The target was [ribosomal protein bS18]-alanine N-acetyltransferase from Erysipelotrichaceae.

Target sequence: MIRQMIPADLDRICDLETISFKEAWTRDSFEYELSQNPFSHQIVLEEGGLILGYAIFWIMFEQAQLASIAVDPGYRKLGKGWQLLNQAIETAKAEGCELFTLEVRVGNAPARTMYEQRGFTPIHLSKNYYSDGEDALVMGLGI

Starting nanobody sequence, numbered sequentially along the chain: QVQLVESGGGLVQPGRSLRLSCAASGYLRNFPYVAWYRQAPGKQRELVASILGLFYINYADSVKGRFTISRDNGKNTVYLQMNSLKPEDTAVYYCNVGLNGYWGQGTQVTVSS

This is the structural model for those sequences.
Amino acid sequence: MIRQMIPADLDRICDLETISFKEAWTRDSFEYELSQNPFSHQIVLEEGGLILGYAIFWIMFEQAQLASIAVDPGYRKLGKGWQLLNQAIETAKAEGCELFTLEVRVGNAPARTMYEQRGFTPIHLSKNYYSDGEDALVMGLGI
Amino acid sequence: QVQLVESGGGLVQPGRSLRLSCAASGYLRNFPYVAWYRQAPGKQRELVASILGLFYINYADSVKGRFTISRDNGKNTVYLQMNSLKPEDTAVYYCNVGLNGYWGQGTQVTVSS
Repeated sequence: MIRQMIPADLDRICDLETISFKEAWTRDSFEYELSQNPFSHQIVLEEGGLILGYAIFWIMFEQAQLASIAVDPGYRKLGKGWQLLNQAIETAKAEGCELFTLEVRVGNAPARTMYEQRGFTPIHLSKNYYSDGEDALVMGLGI
Repeated sequence: QVQLVESGGGLVQPGRSLRLSCAASGYLRNFPYVAWYRQAPGKQRELVASILGLFYINYADSVKGRFTISRDNGKNTVYLQMNSLKPEDTAVYYCNVGLNGYWGQGTQVTVSS
């Protein structure tokens, strides 16, 4: 079940973020998203009382952007990332967005495949975007 | 907590250029909104330029065509290129990230003969 993220989720969300990303968001960053970022939407995928994934996305008038998405490594390739991505897209459509964008490491083949299968196409290559020097692929989807 | 440090201000003659930089201590890509504001003595702080997401770039009417805002998420830096400076551009310039988020301490720009 996908539901809205709440402050009580943050211990678990931070654990998932740390496992999933080299440049992990801090707890303060998630707190900012929940209470201070007027563009932010935050969802969790919960099954049997356990948070298995989350997404943070921004809705900015006619444009939406995926800011972060993660799934528990033990539950990947079971369609959970797809569920979270689709919910973010449907929420953006309901809010009147016409474009949904994201950035992804060029070397992240599983994520790129999922985005391509959902209909995202490359818009731009951001050279040396991450702190380790890896490029980011900017992708977009008309919605 | 993100800290913002502005630099590049100074005293310049009218018609000259300056480039302001704002270095962020965190990942700038986590913030859809970046902006420059300025405050002249005795006046309220005003928006100079902003970027929201990929496509929304706004400028105050008084700086259109002269100033350019940009961001480099890889270097975690926001820039303001200020060309054809005028005495009325004299102010403390502040970097803002995240709208309701974080502010720098400001950098003074003085344009005078």

All structures and changes in binding were predicted by computation, and none was confirmed by experiment.

## Design 1: N30W and F31Y

The CDR1 mutations N30W and F31Y together produced much tighter predicted binding. N30 had packed against and hydrogen-bonded to target W25. The tryptophan gave up that bond but covered target A24, W25 and S29, while Y31 lay against target Y32 as the phenylalanine had. In CDR3, binder L99 took over from G98 the backbone hydrogen bond to target Y32, and packing was gained on target P38 and Q36. The broader contact may explain the gain, although neither mutation could be credited alone. This design became the incumbent.

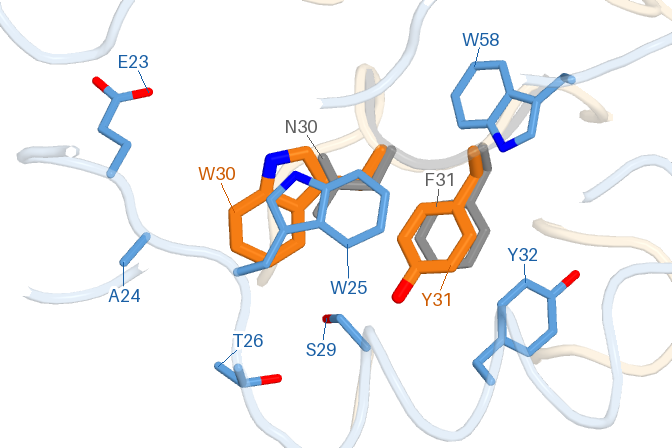
N30W and F31Y near target A24, W25, S29 and Y32, with old side chains in gray, new ones in orange and target residues in blue. Here and below, any dashes link polar atoms that lie close in one sampled model; the text counts only contacts that most of the models share.

## Design 2: G98A and N100V

Making G98A and N100V in CDR3 was predicted to compromise binding severely. The alanine rested on target Y32, which the glycine had only grazed, but binder L99 lost its backbone hydrogen bond to that residue. Valine, lacking an amide, could not reproduce the bond from N100 to the backbone of target Q36 and found no stable contact. These polar losses probably outweighed the added packing, and the incumbent was retained.

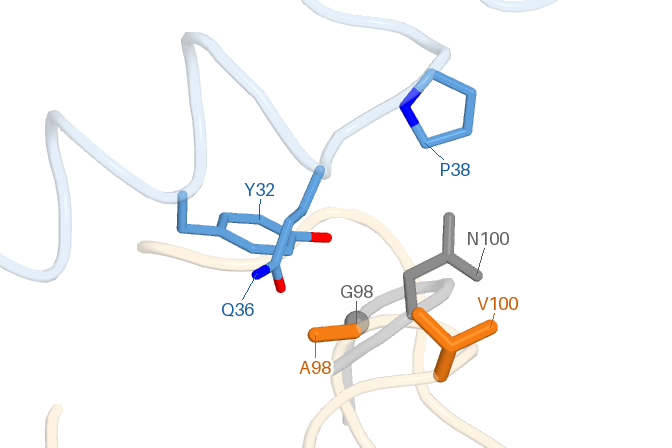
G98A and N100V with target Y32, Q36 and P38.

## Design 3: Y27N

Modelled binding after Y27N was worse than that of the incumbent. The CDR1 tyrosine had lain against target E23, which the shorter asparagine scarcely reached, suggesting that the ring supplied useful surface. Farther away, the backbone bond to target Y32 shifted from binder L99 back to G98, and binder N100 ceased to pack against target Q36.

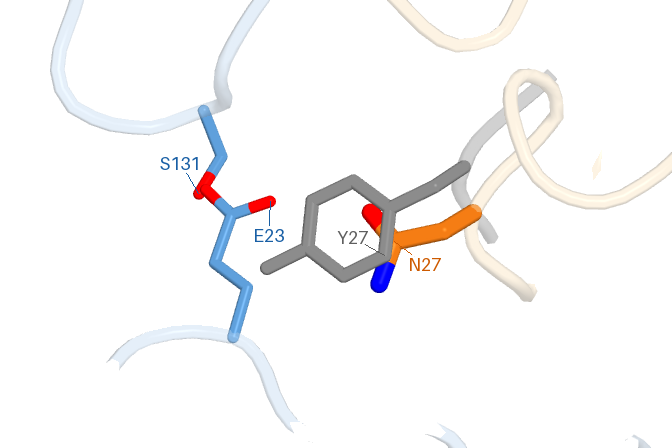
Y27N beside target E23 and S131.

## Design 4: P32N

With P32N installed in CDR1, the nanobody was predicted to be a superior binder. Asparagine preserved the proline's packing against target W58 and M60 and added a hydrogen bond to target N37, which a proline side chain cannot form. Binder W30 also gained contact with target T26. The benefit plausibly came from engaging a polar partner without sacrificing packing, and P32N was carried forward.

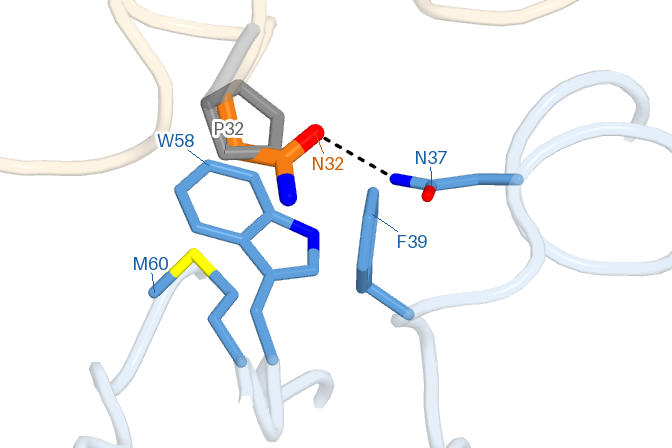
P32N among target N37, F39, W58 and M60.

## Design 5: W30H

The W30H variant had a higher computed affinity than the incumbent. Tryptophan had spread across target A24, W25, T26 and S29. Histidine packed only against W25, but formed hydrogen bonds to that residue and to the backbone of target E23, while binder Y31 gained one to target S29. Well-placed polar groups thus appeared to be worth more here than a large ring. The new incumbent carried H30, Y31 and N32.

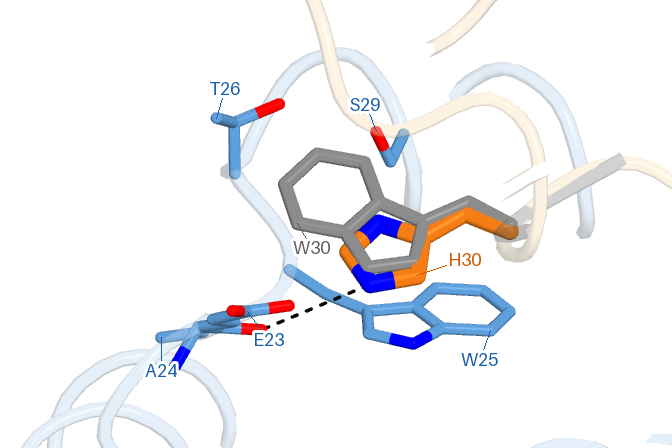
W30H with target E23, A24, W25, T26 and S29.

## Design 6: Y31D

What Y31D produced in the model was far weaker binding. The tyrosine had both hydrogen-bonded to target S29 and packed against target Y32, whereas aspartate did neither and merely brushed target W58. The bond between binder Y102 and target D28 also disappeared. A short carboxylate was presumably unable to span the distance covered by the ring, and would be costly to shield from water.

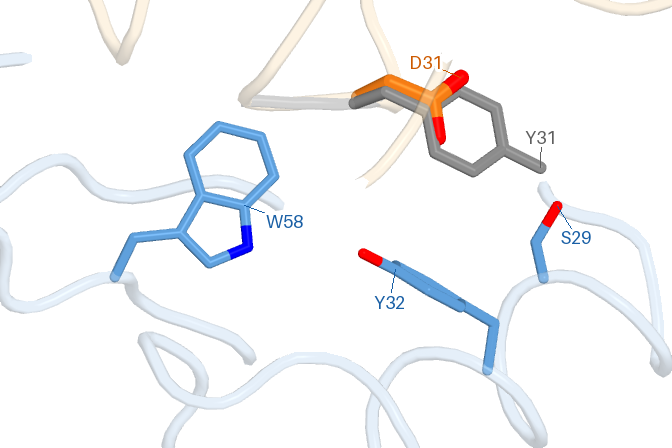
Y31D near target S29, Y32 and W58.

## Design 7: N32M

Introducing N32M was expected to impair binding greatly. Methionine kept the contacts with target W58 and M60 and added F39, but forfeited the hydrogen bond to target N37. Elsewhere, binder L54 reached target Q65, while CDR3 lost its packing on target Q36 and its bond to target D28. Despite its hydrophobic neighbours, position 32 seemed to favor a compact polar side chain.

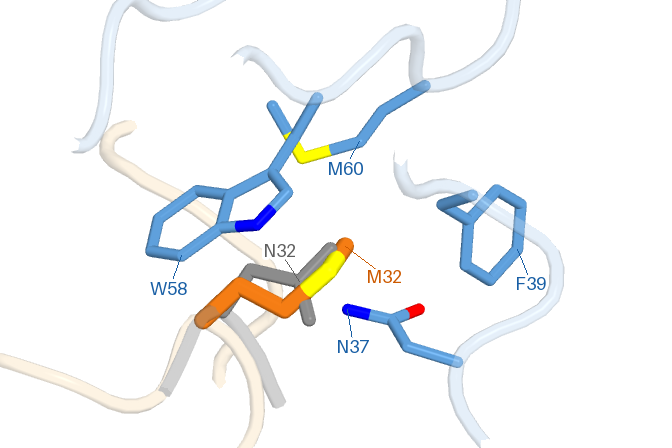
N32M with target N37, F39, W58 and M60.

## Design 8: R29N

After R29N in CDR1, predicted binding was on par with that of the incumbent. Arginine had formed a salt bridge with target E23, bonded to its backbone and packed against target Y129 and Y130. Asparagine kept only the Y129 contact, and framework N73 lost its hydrogen bond to that tyrosine. The contacts did not explain why these losses cost so little. The incumbent kept R29.

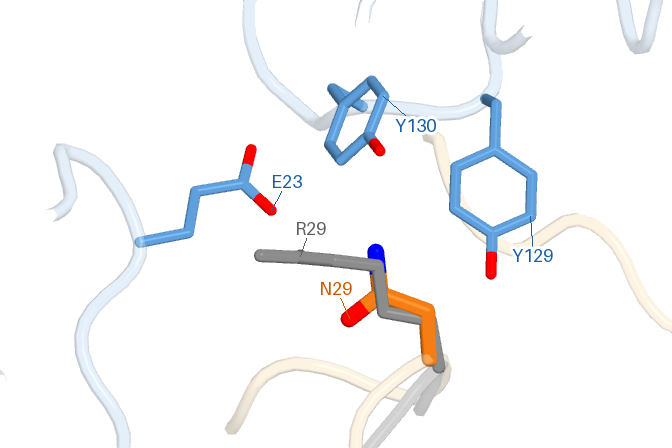
R29N beside target E23, Y129 and Y130.

## Design 9: L99F

Carrying L99F in CDR3, the nanobody was modelled as an equivalent binder. Like leucine, phenylalanine lay against target P38 and F39 and bonded through its backbone to target Y32. Either hydrophobic side chain apparently served this patch, and the mutation was not adopted.

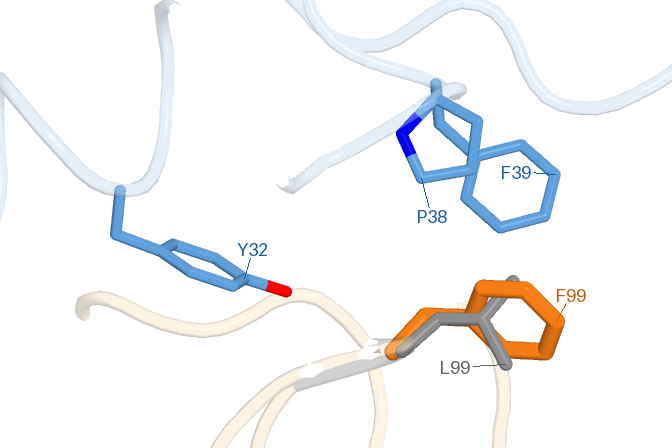
Binder mutation L99F with target Y32, P38 and F39.

## Design 10: Y31K and L52M

For the variant combining Y31K and L52M, predicted affinity was far below the incumbent's. In CDR2, methionine reproduced the leucine's contacts with target F39, M60 and F61. Lysine still touched target Y32 but lost the bond to target S29, and binder H30 lost its bond to the backbone of target E23. Together with Y31D, this pointed to a need for an aromatic ring at position 31, although a cost from L52M could not be excluded.

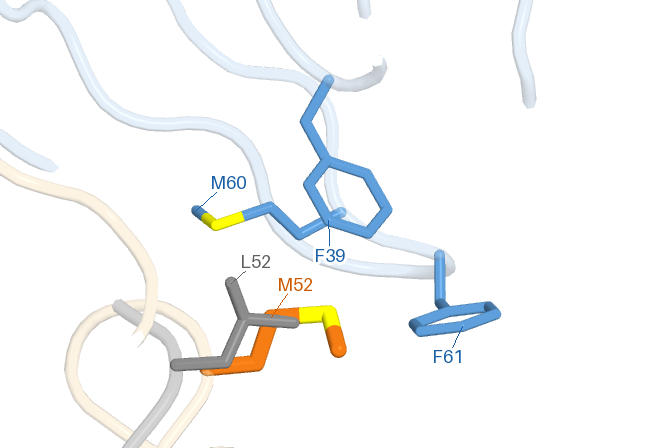
L52M against target F39, M60 and F61.

## Design 11: N32L and L54G

Pairing N32L with L54G yielded much weaker computed binding. Leucine at position 32 behaved as methionine had, gaining target F39 and losing the hydrogen bond to target N37. In CDR2, glycine removed the side chain that had rested on target T101, although binder F55 picked up contact with that residue. The result fitted a preference for asparagine at position 32, but the two effects were not separable.

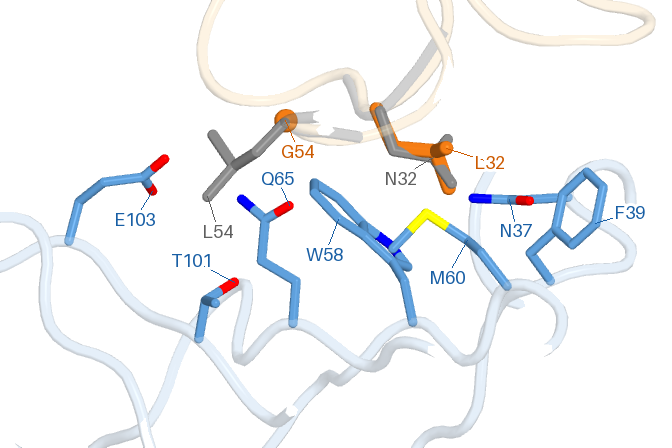
N32L and L54G with target N37, F39, W58, M60, Q65 and T101.

## Design 12: H30R and N32P

If H30R and N32P were made together, the prediction indicated, binding would suffer badly. Arginine bonded to the backbones of target E23 and A24 and still packed against target W25, but lacked the histidine's hydrogen bond to it. Proline retained target W58 while losing N37 and M60. Binder R29, Y31 and Y56 each lost a hydrogen bond as well, though G98 gained one. Because proline had already compared unfavorably with asparagine, the reversion probably accounted for part of the decline.

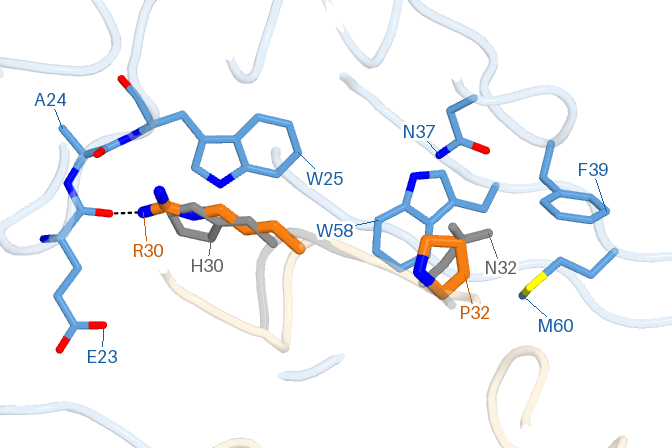
H30R and N32P near target E23, A24, W25, N37, W58 and M60.

## Design 13: G53A

Computed binding after G53A in CDR2 fell short of the incumbent's. Glycine had made only marginal contact with target M60 and Q65, and the added methyl group packed against M60. The contacts alone did not account for the decline; the site may be cramped, or the loop may need a backbone conformation that glycine adopts more easily.

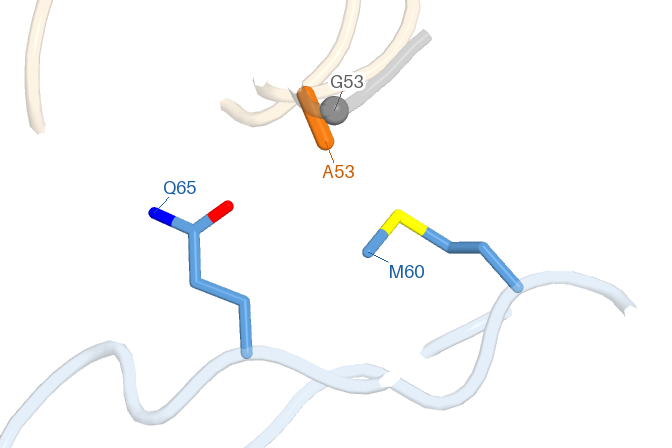
G53A beside target M60 and Q65.

## Design 14: F55R and Y56D

With F55R and Y56D in CDR2, the design was predicted to be an inferior binder. F55 had packed against target Q63 and L99, while Y56 had lain along target M60 to Q63, hydrogen-bonding to M60 and E62. Both charged replacements made only glancing contact. New backbone bonds from binder L52 and L54 to target Q63 apparently did not compensate for the loss of the two rings.

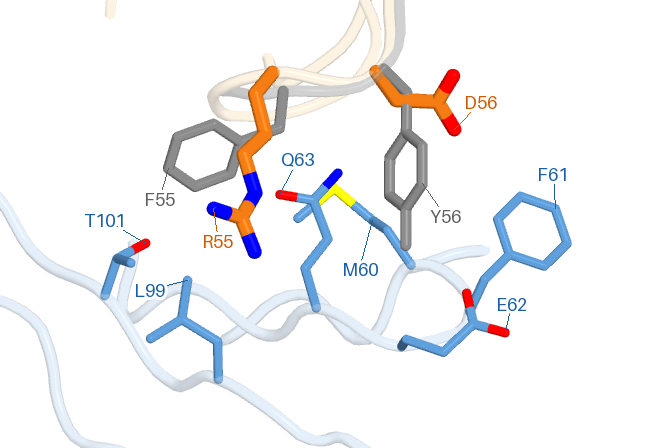
F55R and Y56D with target M60, F61, E62, Q63 and L99.

## Design 15: G101M

The CDR3 variant G101M had a lower modelled affinity than the incumbent. Methionine packed against target Y32 and Q36, where glycine had hardly touched Y32. However, binder N100 lost both its hydrogen bond and its packing with target Q36, and binder L99 lost target F39. The new side chain seemed to gain its contacts at the expense of its neighbours.

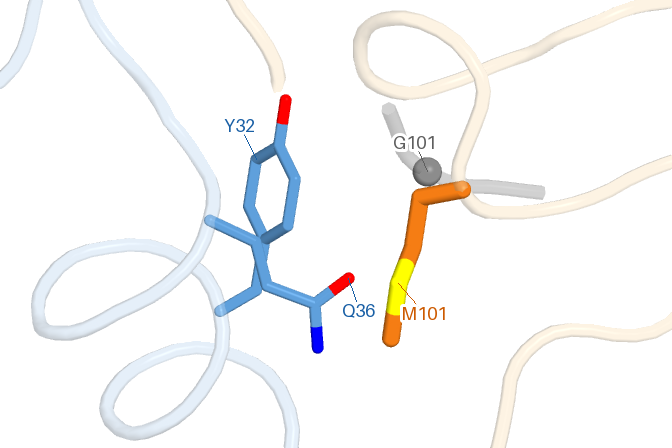
G101M near target Y32 and Q36.

## Design 16: Y56Q

Y56Q left predicted binding essentially unaltered. Glutamine kept the hydrogen bond to the backbone of target M60 but gave up the tyrosine's packing and its bonds to target E62, while binder L54 gained contact with target Q65. The ring at position 56 therefore appeared dispensable, suggesting that design 14 had suffered from the aspartate itself, from F55R or from both. The incumbent kept Y56.

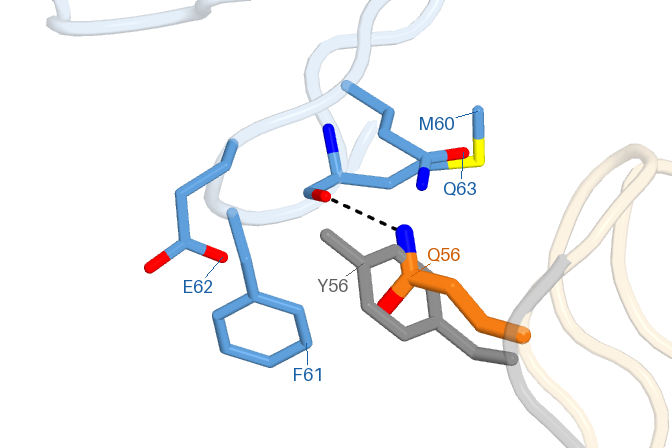
Y56Q alongside target M60, F61, E62 and Q63.

## Design 17: Y56M and G101R

Combining Y56M with G101R was expected to compromise binding. Methionine packed against target M60 and Q63 without any of the tyrosine's hydrogen bonds. Arginine added a salt bridge to target D28 and packing against target Y32 and Q36. Although binder L54 gained target Q65, binder F55 lost its packing and binder L99 again lost target F39. That recurring loss suggested that bulk at position 101 disturbed CDR3, though Y56M may also have contributed.

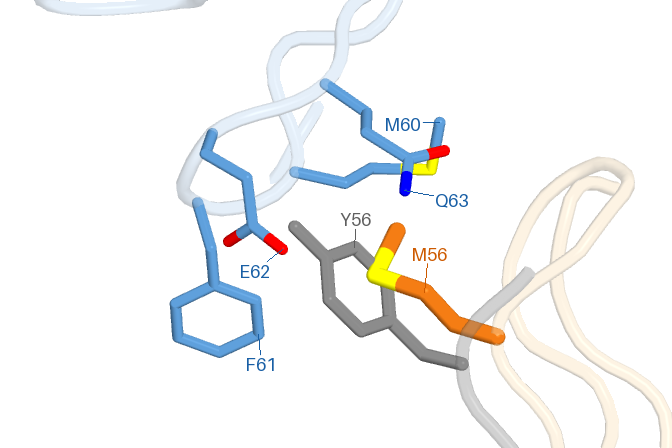
Y56M with target M60, F61, E62 and Q63.

## Design 18: G53Y and G98L

Predicted binding after G53Y and G98L was far worse than that of the incumbent. G53 had sat just within reach of target M60 and Q65, and G98 of target Y32. The variant could not be placed reliably on the target, so its contacts were unknown. Large side chains may have crowded the interface or distorted the loops, in keeping with the poorer designs that carried alanine at either position.

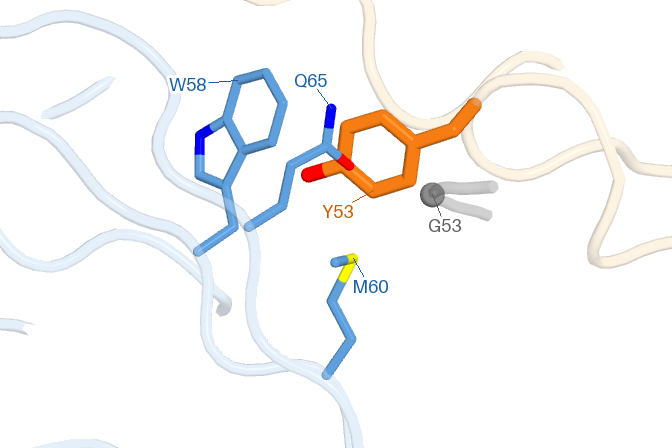
G53Y laid onto the earlier design's pose, with target W58, M60 and Q65.

## The resulting binder

The best design overall was design 5, which differed from the starting nanobody by N30H, F31Y and P32N. Its interface was modelled with confidence, and its predicted binding was far better than at the start.

Final sequence: QVQLVESGGGLVQPGRSLRLSCAASGYLRHYNYVAWYRQAPGKQRELVASILGLFYINYADSVKGRFTISRDNGKNTVYLQMNSLKPEDTAVYYCNVGLNGYWGQGTQVTVSS

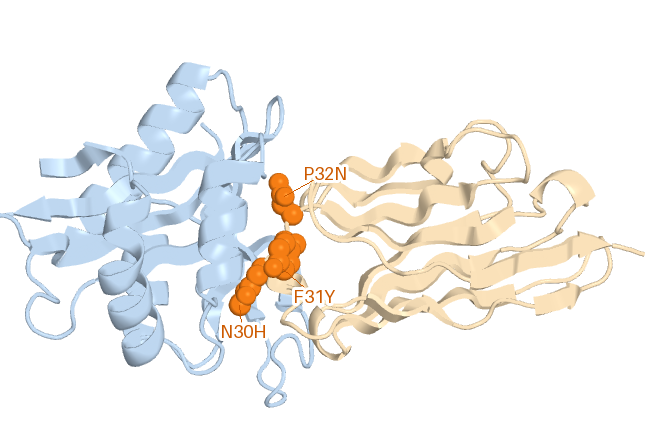
The whole final complex, with the target in pale blue, the binder in pale orange and the side chains changed by N30H, F31Y and P32N as orange spheres.

Against this target, the predictions favored a CDR1 that combined packing with specific hydrogen bonds: histidine at position 30 for target E23 and W25, tyrosine at 31 for target S29 and Y32, and asparagine at 32 for target N37, W58 and M60. Tyrosine was also preferred to asparagine at position 27. The favored interface further included hydrophobic CDR2 residues at 52, 54 and 55, and an asparagine at 100 bonded to target Q36, although these were varied only in pairs. Binder position 99 accepted leucine or phenylalanine against target P38 and F39, while positions 29 and 56, despite their extensive contacts, tolerated asparagine and glutamine respectively.

The predictions disfavored charged residues at binder position 31, hydrophobic residues at 32, and charges at 55 and 56 together. They also favored keeping glycine at 53, 98 and 101, since every design that placed a side chain there had weaker predicted binding, even when that side chain made new contacts.